Editing an antibody against a DUF4129 protein

The target is a bacterial DUF4129 domain-containing protein: MWILTTIGFFSIVQKPRQSGLTIRSRVATDLDRLRTTYLPTLSATVAGAGTDYPYRATVGREEFALALAQIARDITYANFKGEVARRHGHERERTYSKVWGVLQELEGGSS

The starting antibody Fv, numbered sequentially along each chain: VH: QVQLVETGGGLVQPGGSLRLSCEASEITLSENVMTWVRQAPGKGLEWVSLIADFGATFLSDSLKGRFTVSRDNSKNTMNLEMNSLRAGDTAVYYCARLDARTLRYLDVWGQGTTVTVSS VL: AIQLTQSPSSLSASVGDRVTITCQATHDTLRPVNWYQQKPGKAPKLLIYDTSKLQTGVPSRFSGSGFGTTFTFTISSLQPEDIATYFCHQSISILQIFGPGTKVEIK

Backbone model:
Amino acid sequence: MWILTTIGFFSIVQKPRQSGLTIRSRVATDLDRLRTTYLPTLSATVAGAGTDYPYRATVGREEFALALAQIARDITYANFKGEVARRHGHERERTYSKVWGVLQELEGGSS
Amino acid sequence: QVQLVETGGGLVQPGGSLRLSCEASEITLSENVMTWVRQAPGKGLEWVSLIADFGATFLSDSLKGRFTVSRDNSKNTMNLEMNSLRAGDTAVYYCARLDARTLRYLDVWGQGTTVTVSS
Amino acid sequence: AIQLTQSPSSLSASVGDRVTITCQATHDTLRPVNWYQQKPGKAPKLLIYDTSKLQTGVPSRFSGSGFGTTFTFTISSLQPEDIATYFCHQSISILQIFGPGTKVEIK
Repeated sequence: MWILTTIGFFSIVQKPRQSGLTIRSRVATDLDRLRTTYLPTLSATVAGAGTDYPYRATVGREEFALALAQIARDITYANFKGEVARRHGHERERTYSKVWGVLQELEGGSS
Repeated sequence: QVQLVETGGGLVQPGGSLRLSCEASEITLSENVMTWVRQAPGKGLEWVSLIADFGATFLSDSLKGRFTVSRDNSKNTMNLEMNSLRAGDTAVYYCARLDARTLRYLDVWGQGTTVTVSS
Repeated sequence: AIQLTQSPSSLSASVGDRVTITCQATHDTLRPVNWYQQKPGKAPKLLIYDTSKLQTGVPSRFSGSGFGTTFTFTISSLQPEDIATYFCHQSISILQIFGPGTKVEIK
């Protein structure tokens, strides 16, 4: 699963033989914000894993499910990109706007 | 009005067991996130456990292996099973609800039930 | 680990005095702080939620504010019925974190 949120961008997978989930990020501070705001049981960030994502941590499946519910309940903004700009500045907003632009290809690429 | 009522407190010897119950009125526990919070005599509030609306259970790290939290949907009760009790478990035990809209604060509290562990 | 502290641990003031209690978090969790009143022998009662919002039925002399790691709770004019211990709280997913409490007494 990929999620873009006002606290960061995350990739979530279950590794083979893992009972919990691996949460990966492009930016270490995204995982730090996730830990301190929603997932206090998220493990210490591991850097330099030699994968597609430079940072990762692990968490239990049920804790992640509750955190997703709380992230959803915290949505009070009318415009996601505007909220990202307000919290993280225009550089992060611009990056997310490029993702939005790429995803418009789904409208023409449904075949 | 939403009400929470704890029962099952009492005097127990060290190493003993007790089961606490929290019965809710005017809410369905399986639709709410519920907590157990305890307070030792003259001390502050300490989180014990939580049960999510979808049924997942969580305990404070220090209490894992000794305590278990559960929900009986047919009786609309939340239960705390306490085993291997120690003097440090002496407290008033409260059940409380996280606000249904936001899950950010405890908006309803029971009156508490007292557990005393003494030899 | 994320912790809340409170200052002062206790205070004594006259009826009509302004009382201020500070709650300090070890980390900026981005979560609001809530305030509970506990009278002797009673359960905690929610007064302030989401840092500054007054719970229904709570007198307007109670207020809260704060940002980042520092939060304040104020009683604008202390009344005899306000003798209690006051706790700050943050909810972080499963974790319920409480400050140690501030005991408020009348001189």

The structures and binding effects here are model predictions, and experiments might show something different.

The first mutant combines VH L103Y and VL I94L, and it is expected to be a stronger binder than the start. In CDR-H3, VH L103 rests against the target's Q70 and R73. Tyrosine keeps the packing on R73 and adds a hydrogen bond to it, which leucine's side chain cannot make. VL 94 stays peripheral, while VH F58 and VL S93 gain contact with the target's L66. The new bond may help, though the two edits share the credit. This mutant becomes the reference.

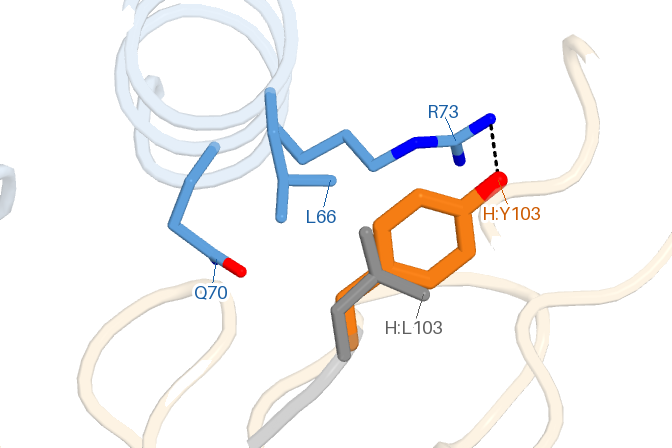
VH L103Y beside target L66, Q70 and R73, with the old side chain gray, the new one orange and target residues blue. In every panel, a dashed line is a polar contact in that particular model; a bond that most other predictions lack is treated as absent in the text.

With VH Y103R and VL L95P, predicted affinity is far lower, and the complex cannot be modelled reliably. Arginine would put a positive charge beside the target's R73, and proline could reshape CDR-L3 where VL L95 lies against the target's P40.

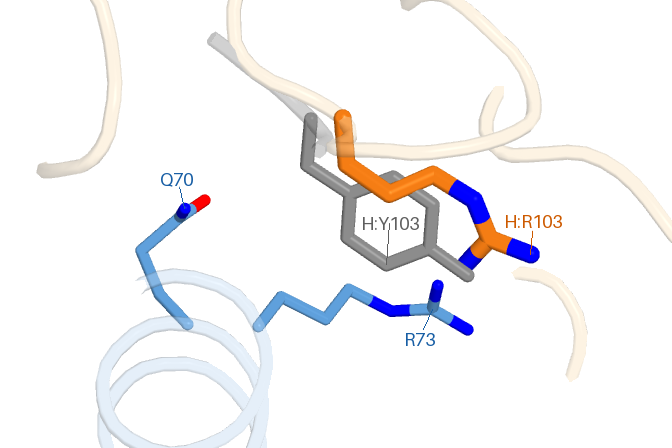
VH Y103R laid onto the earlier pose, near target Q70 and R73.

Pairing VH F54W with VL T29S gives a mutant expected to bind more weakly. In CDR-H2, tryptophan keeps phenylalanine's packing on the target's A65 and L66 and adds a hydrogen bond to E62. Serine preserves the backbone hydrogen bond from VL 29 to the target's T37. These contacts don't explain the decline.

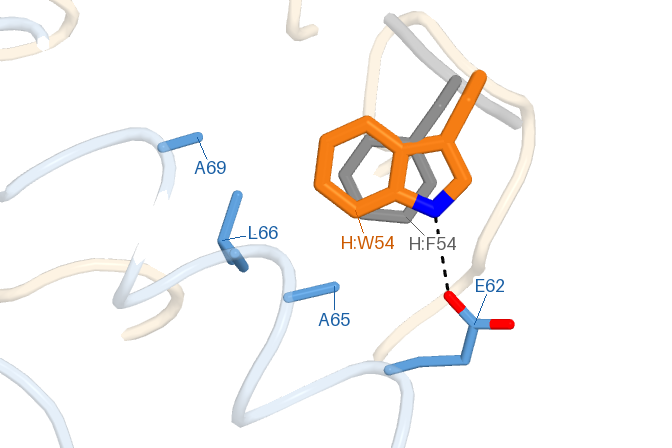
VH F54W with target E62, A65, L66 and A69.

Next come VH F58L and VH Y103I, and predicted affinity is much lower. No dependable pose emerges, but leucine would offer less surface than the ring covering the target's E62, E63 and L66, and isoleucine's side chain cannot hydrogen-bond to R73.

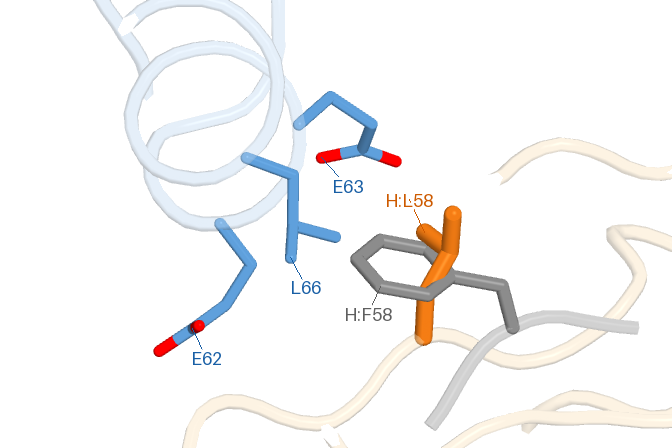
VH F58L near target E62, E63 and L66.

The mutant with VH L50T and VL L30I is expected to be a far weaker binder, with an uncertain binding mode. VH L50 only grazes the target's L66, and VL L30 its I7, R33, T37 and R87. Such light contacts don't account for the result; perhaps branching close to the backbone disturbs a loop.

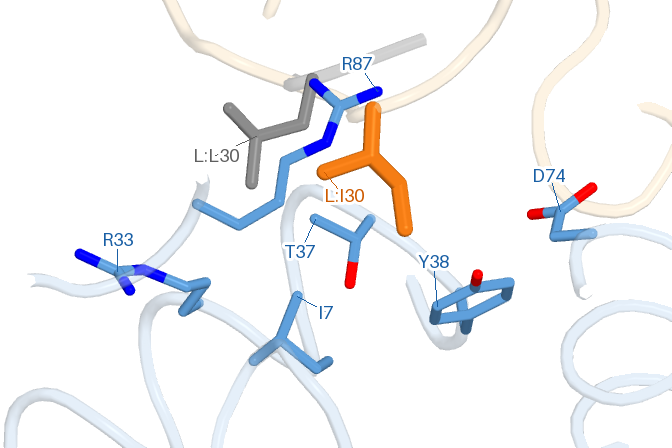
VL L30I among target I7, R33, T37, Y38, D74 and R87.

For VH Y103H with VL H27Q, predicted affinity is higher. Histidine packs against and hydrogen-bonds to the target's R73 as tyrosine did, using a smaller ring. VL 27, in CDR-L1, just brushes the target's T36 before and after. The visible gain is at VL R31, which now packs against the target's Y38 and hydrogen-bonds to it, although neither edit can be singled out as the cause. Both carry forward into the new reference.

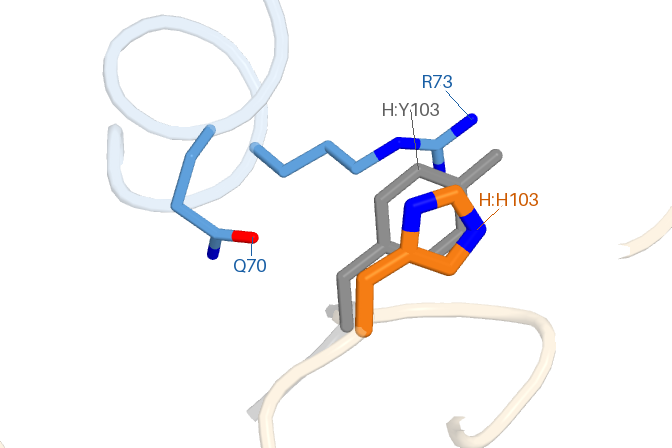
VH Y103H beside target Q70 and R73.

VH R104K and VL R31L together make what is expected to be a weaker binder. Both arginines form salt bridges with the target's D74. Lysine keeps the VH bridge, but leucine gives up the VL bridge and the contacts with Y38, retaining only the packing on T37. VL L30 also leaves the target's R33. Losing the polar interactions of VL R31 is a plausible cause.

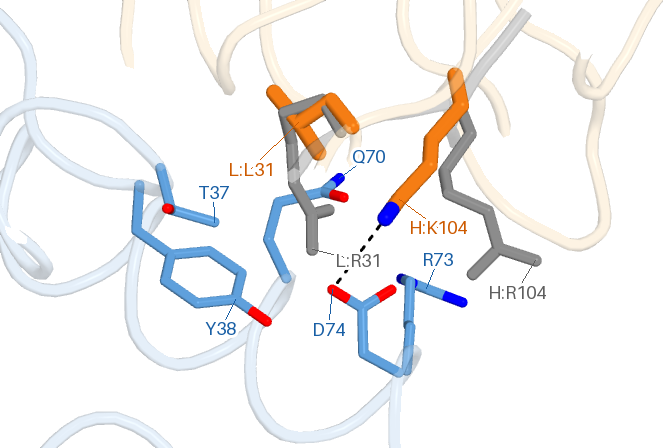
VL R31L and VH R104K with target T37, Y38, Q70, R73 and D74.

Predicted affinity with VH R101L and VH R104Q is lower. VH 101 binds the target's R73 through its backbone, so leucine keeps that bond. Glutamine at VH 104 reduces the D74 salt bridge to a neutral hydrogen bond, and VL R31 loses its bond to the target's Y38. The acidic D74 probably prefers a charged partner.

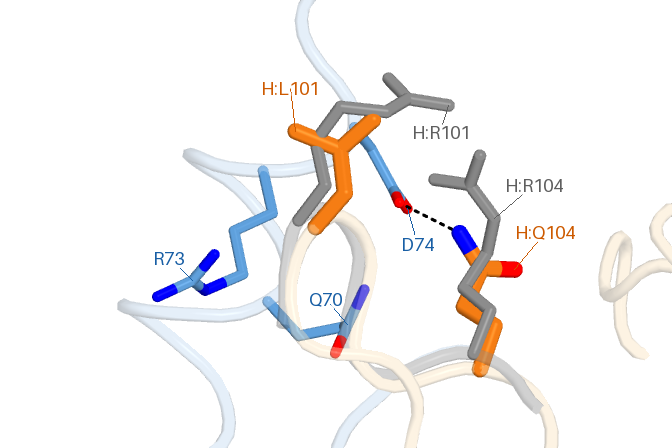
VH R104Q and VH R101L near target Q70, R73 and D74.

A mutant carrying VL L30H and VL I92T is expected to be a weaker binder. Histidine gives up leucine's packing on the target's R33. In CDR-L3, isoleucine sits against the target's T37, Y38 and P40, which the smaller, more polar threonine only skims. VL R31 loses Y38 too. Despite new packing by VL S93 and VL L94, this patch seems to want nonpolar bulk.

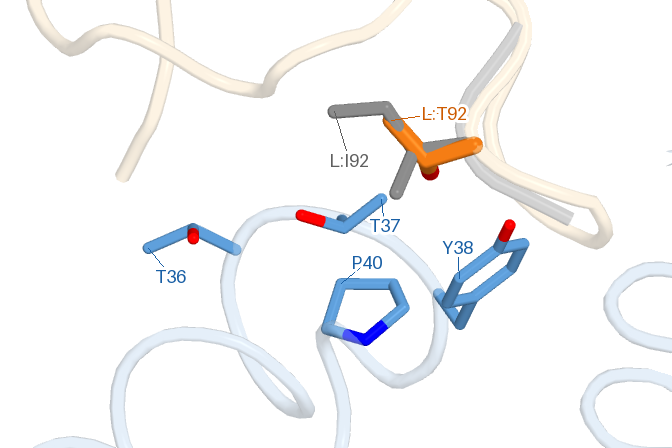
VL I92T with target T36, T37, Y38 and P40.

With VH F54D and VH A56S, predicted affinity is far lower. Serine still lies against the target's E62, as alanine did, but aspartate makes no lasting contact where the ring covered A65 and L66. A carboxylate is a poor match for a nonpolar patch near a glutamate. Farther away, the hydrogen bonds from VH H103 to the target's R73 and from VL T29 to its T37 disappear.

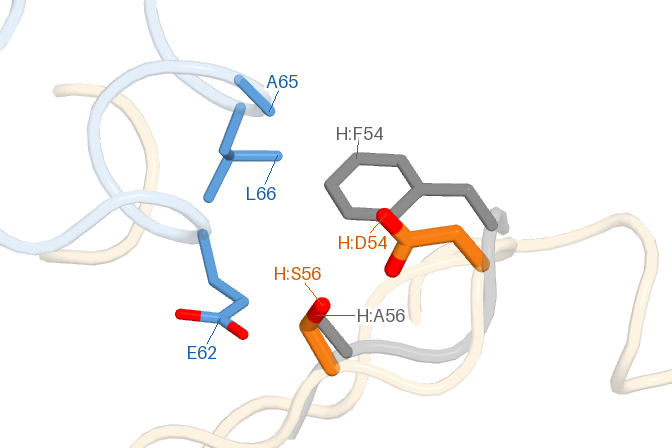
VH F54D and VH A56S near target E62, A65 and L66.

Combining VH R104Y and VL Q27N yields a mutant expected to be a much weaker binder. Tyrosine packs against the target's D74 and hydrogen-bonds to it, but the salt bridge is gone. So are the hydrogen bonds from VH R101 and VH H103 to the target's R73, and from VL R31 to its Y38. VL 27 remains marginal, so suspicion falls on the bulky, neutral ring.

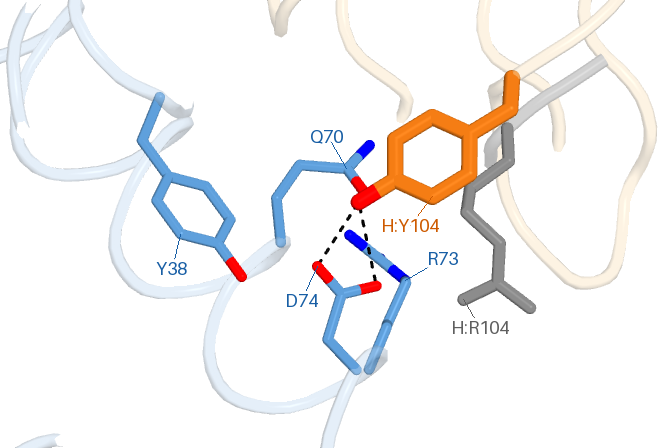
VH R104Y with target Y38, Q70, R73 and D74.

VH R101Q and VL L30S leave predicted affinity about the same, and the reference stays. Glutamine keeps the backbone bond to the target's R73. Serine loses the packing on its R33, and VL I2 slips off its T36. Neither original side chain looks essential, which suggests that the partner edits mattered more in the earlier mutants at these positions.

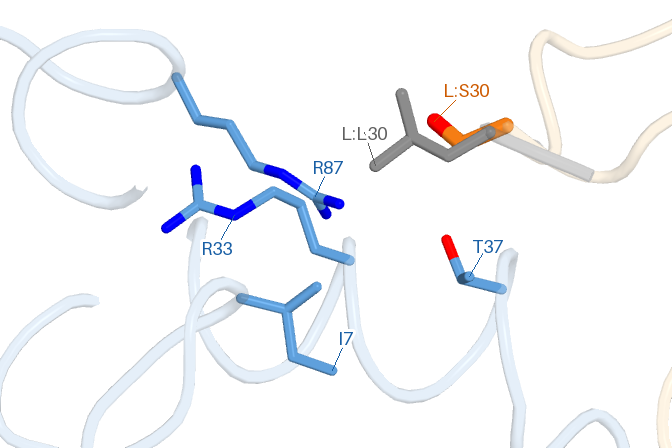
VL L30S near target I7, R33, T37 and R87.

The mutant with VH A52G and VH F54Y is expected to be a far weaker binder. Alanine's faint contact with the target's L66 vanishes, tyrosine fails to hold phenylalanine's place on A65 and L66, and VL R31 loses Y38. The added hydroxyl may not suit the patch, or glycine may loosen CDR-H2.

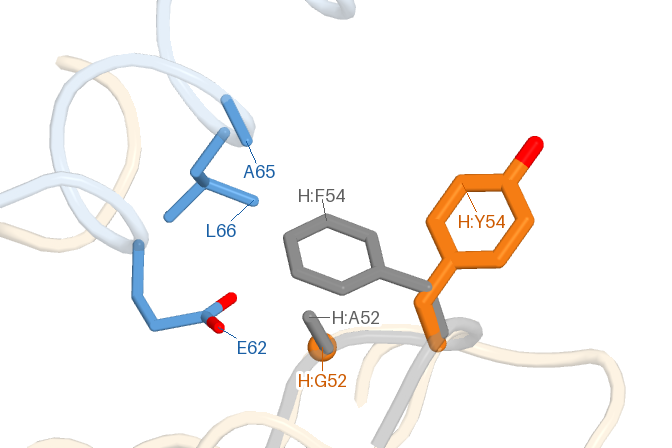
VH F54Y and VH A52G beside target E62, A65 and L66.

For VL T29N with VL R31W, predicted affinity is much lower. VL 29 loses its backbone bond to the target's T37. Tryptophan packs against T37, Y38 and D74 and hydrogen-bonds to the T37 backbone, but it replaces neither arginine's salt bridge nor its bond to Y38. VH R101 also loses its bond to the target's R73. Extra packing appears to be a poor trade for these polar contacts.

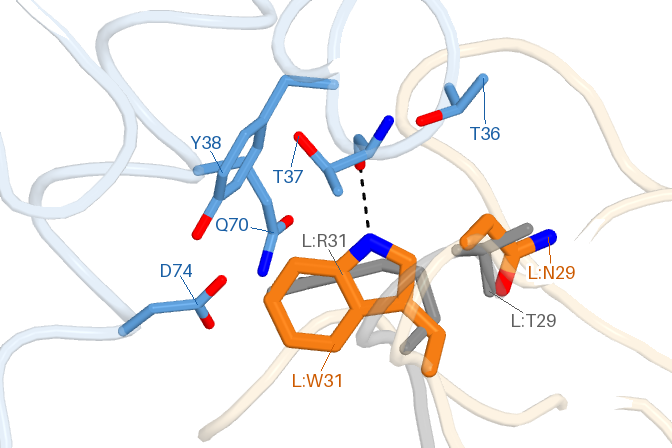
VL R31W and VL T29N with target T36, T37, Y38, Q70 and D74.

VH F58R plus VL I92R is expected to give a far weaker binder, and its placement on the target is unresolved. Although arginine at VH 58 might have paired with the target's E62 or E63, both edits put long, charged side chains where nonpolar ones packed, including against its L66 and P40.

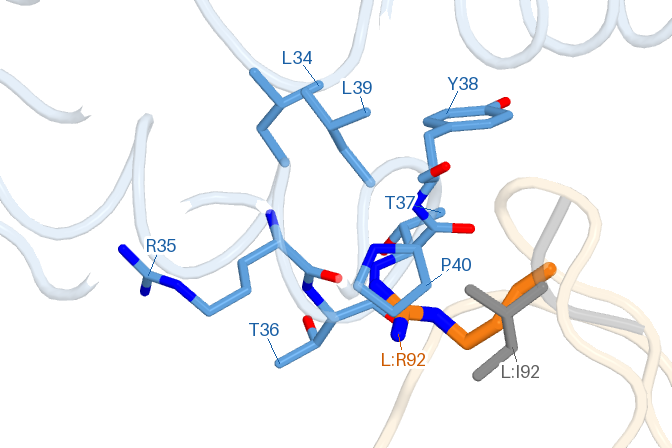
VL I92R laid onto the earlier pose, along target L34 to P40.

When VH F54D is joined by VL L95G, predicted affinity is far lower, with no trustworthy pose. The edits remove the ring over the target's A65 and L66 and the leucine against its P40, probably stripping hydrophobic support from both chains.

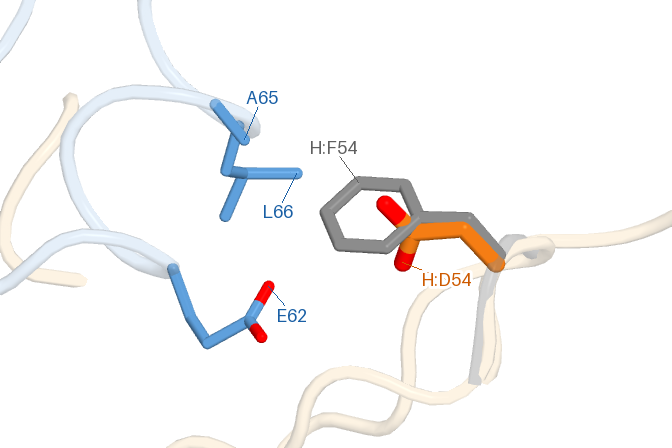
VH F54D laid onto the earlier pose, near target E62, A65 and L66.

The mutant with VH T102R and VL R31Y is expected to be a much weaker binder, and it has no reliable pose either. Arginine might crowd the spot where the VH T102 backbone hydrogen-bonds to the target's Q70. Tyrosine, like leucine and tryptophan at VL 31, cannot form a salt bridge with the target's D74.

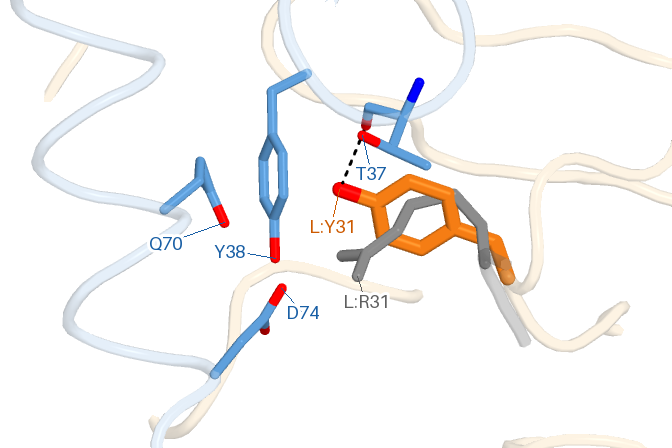
VL R31Y near target T37, Y38, Q70 and D74.

The best design overall is the reference carrying VH L103H, VL H27Q and VL I94L. Its predicted affinity is far higher than the start's, and its interface is modelled with confidence: VH: QVQLVETGGGLVQPGGSLRLSCEASEITLSENVMTWVRQAPGKGLEWVSLIADFGATFLSDSLKGRFTVSRDNSKNTMNLEMNSLRAGDTAVYYCARLDARTHRYLDVWGQGTTVTVSS VL: AIQLTQSPSSLSASVGDRVTITCQATQDTLRPVNWYQQKPGKAPKLLIYDTSKLQTGVPSRFSGSGFGTTFTFTISSLQPEDIATYFCHQSISLLQIFGPGTKVEIK

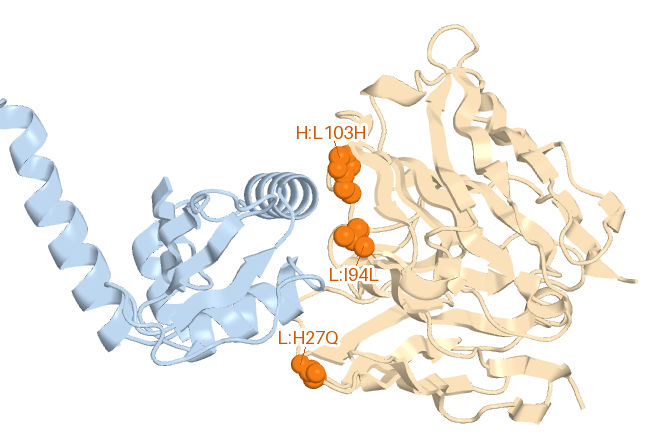
The final complex, with the target pale blue, the binder pale orange and side chains that differ from the start as orange spheres.

The predictions favor a binder that combines charge pairing with nonpolar packing. The target's D74 is best met by arginines at both VH 104 and VL 31, the latter also engaging Y38. Its R73 takes a salt bridge from VH D53, a backbone bond from VH 101, and a hydrogen-bonding ring at VH 103, histidine in the best design. Phenylalanines at VH 54 and VH 58 cover the target's helix from E62 to L66, while VL I92 and VL L95 supply nonpolar bulk around its P40. The threonines at VH 102 and VL 29 hold backbone bonds to the target's Q70 and T37.

There seems to be some freedom at VH 101 and VL 30. Because edits came in pairs, individual blame is tentative, but the predictions argue against neutral replacements for the arginines facing D74, charged or smaller side chains at the main packing positions, and even other aromatic rings at VH 54.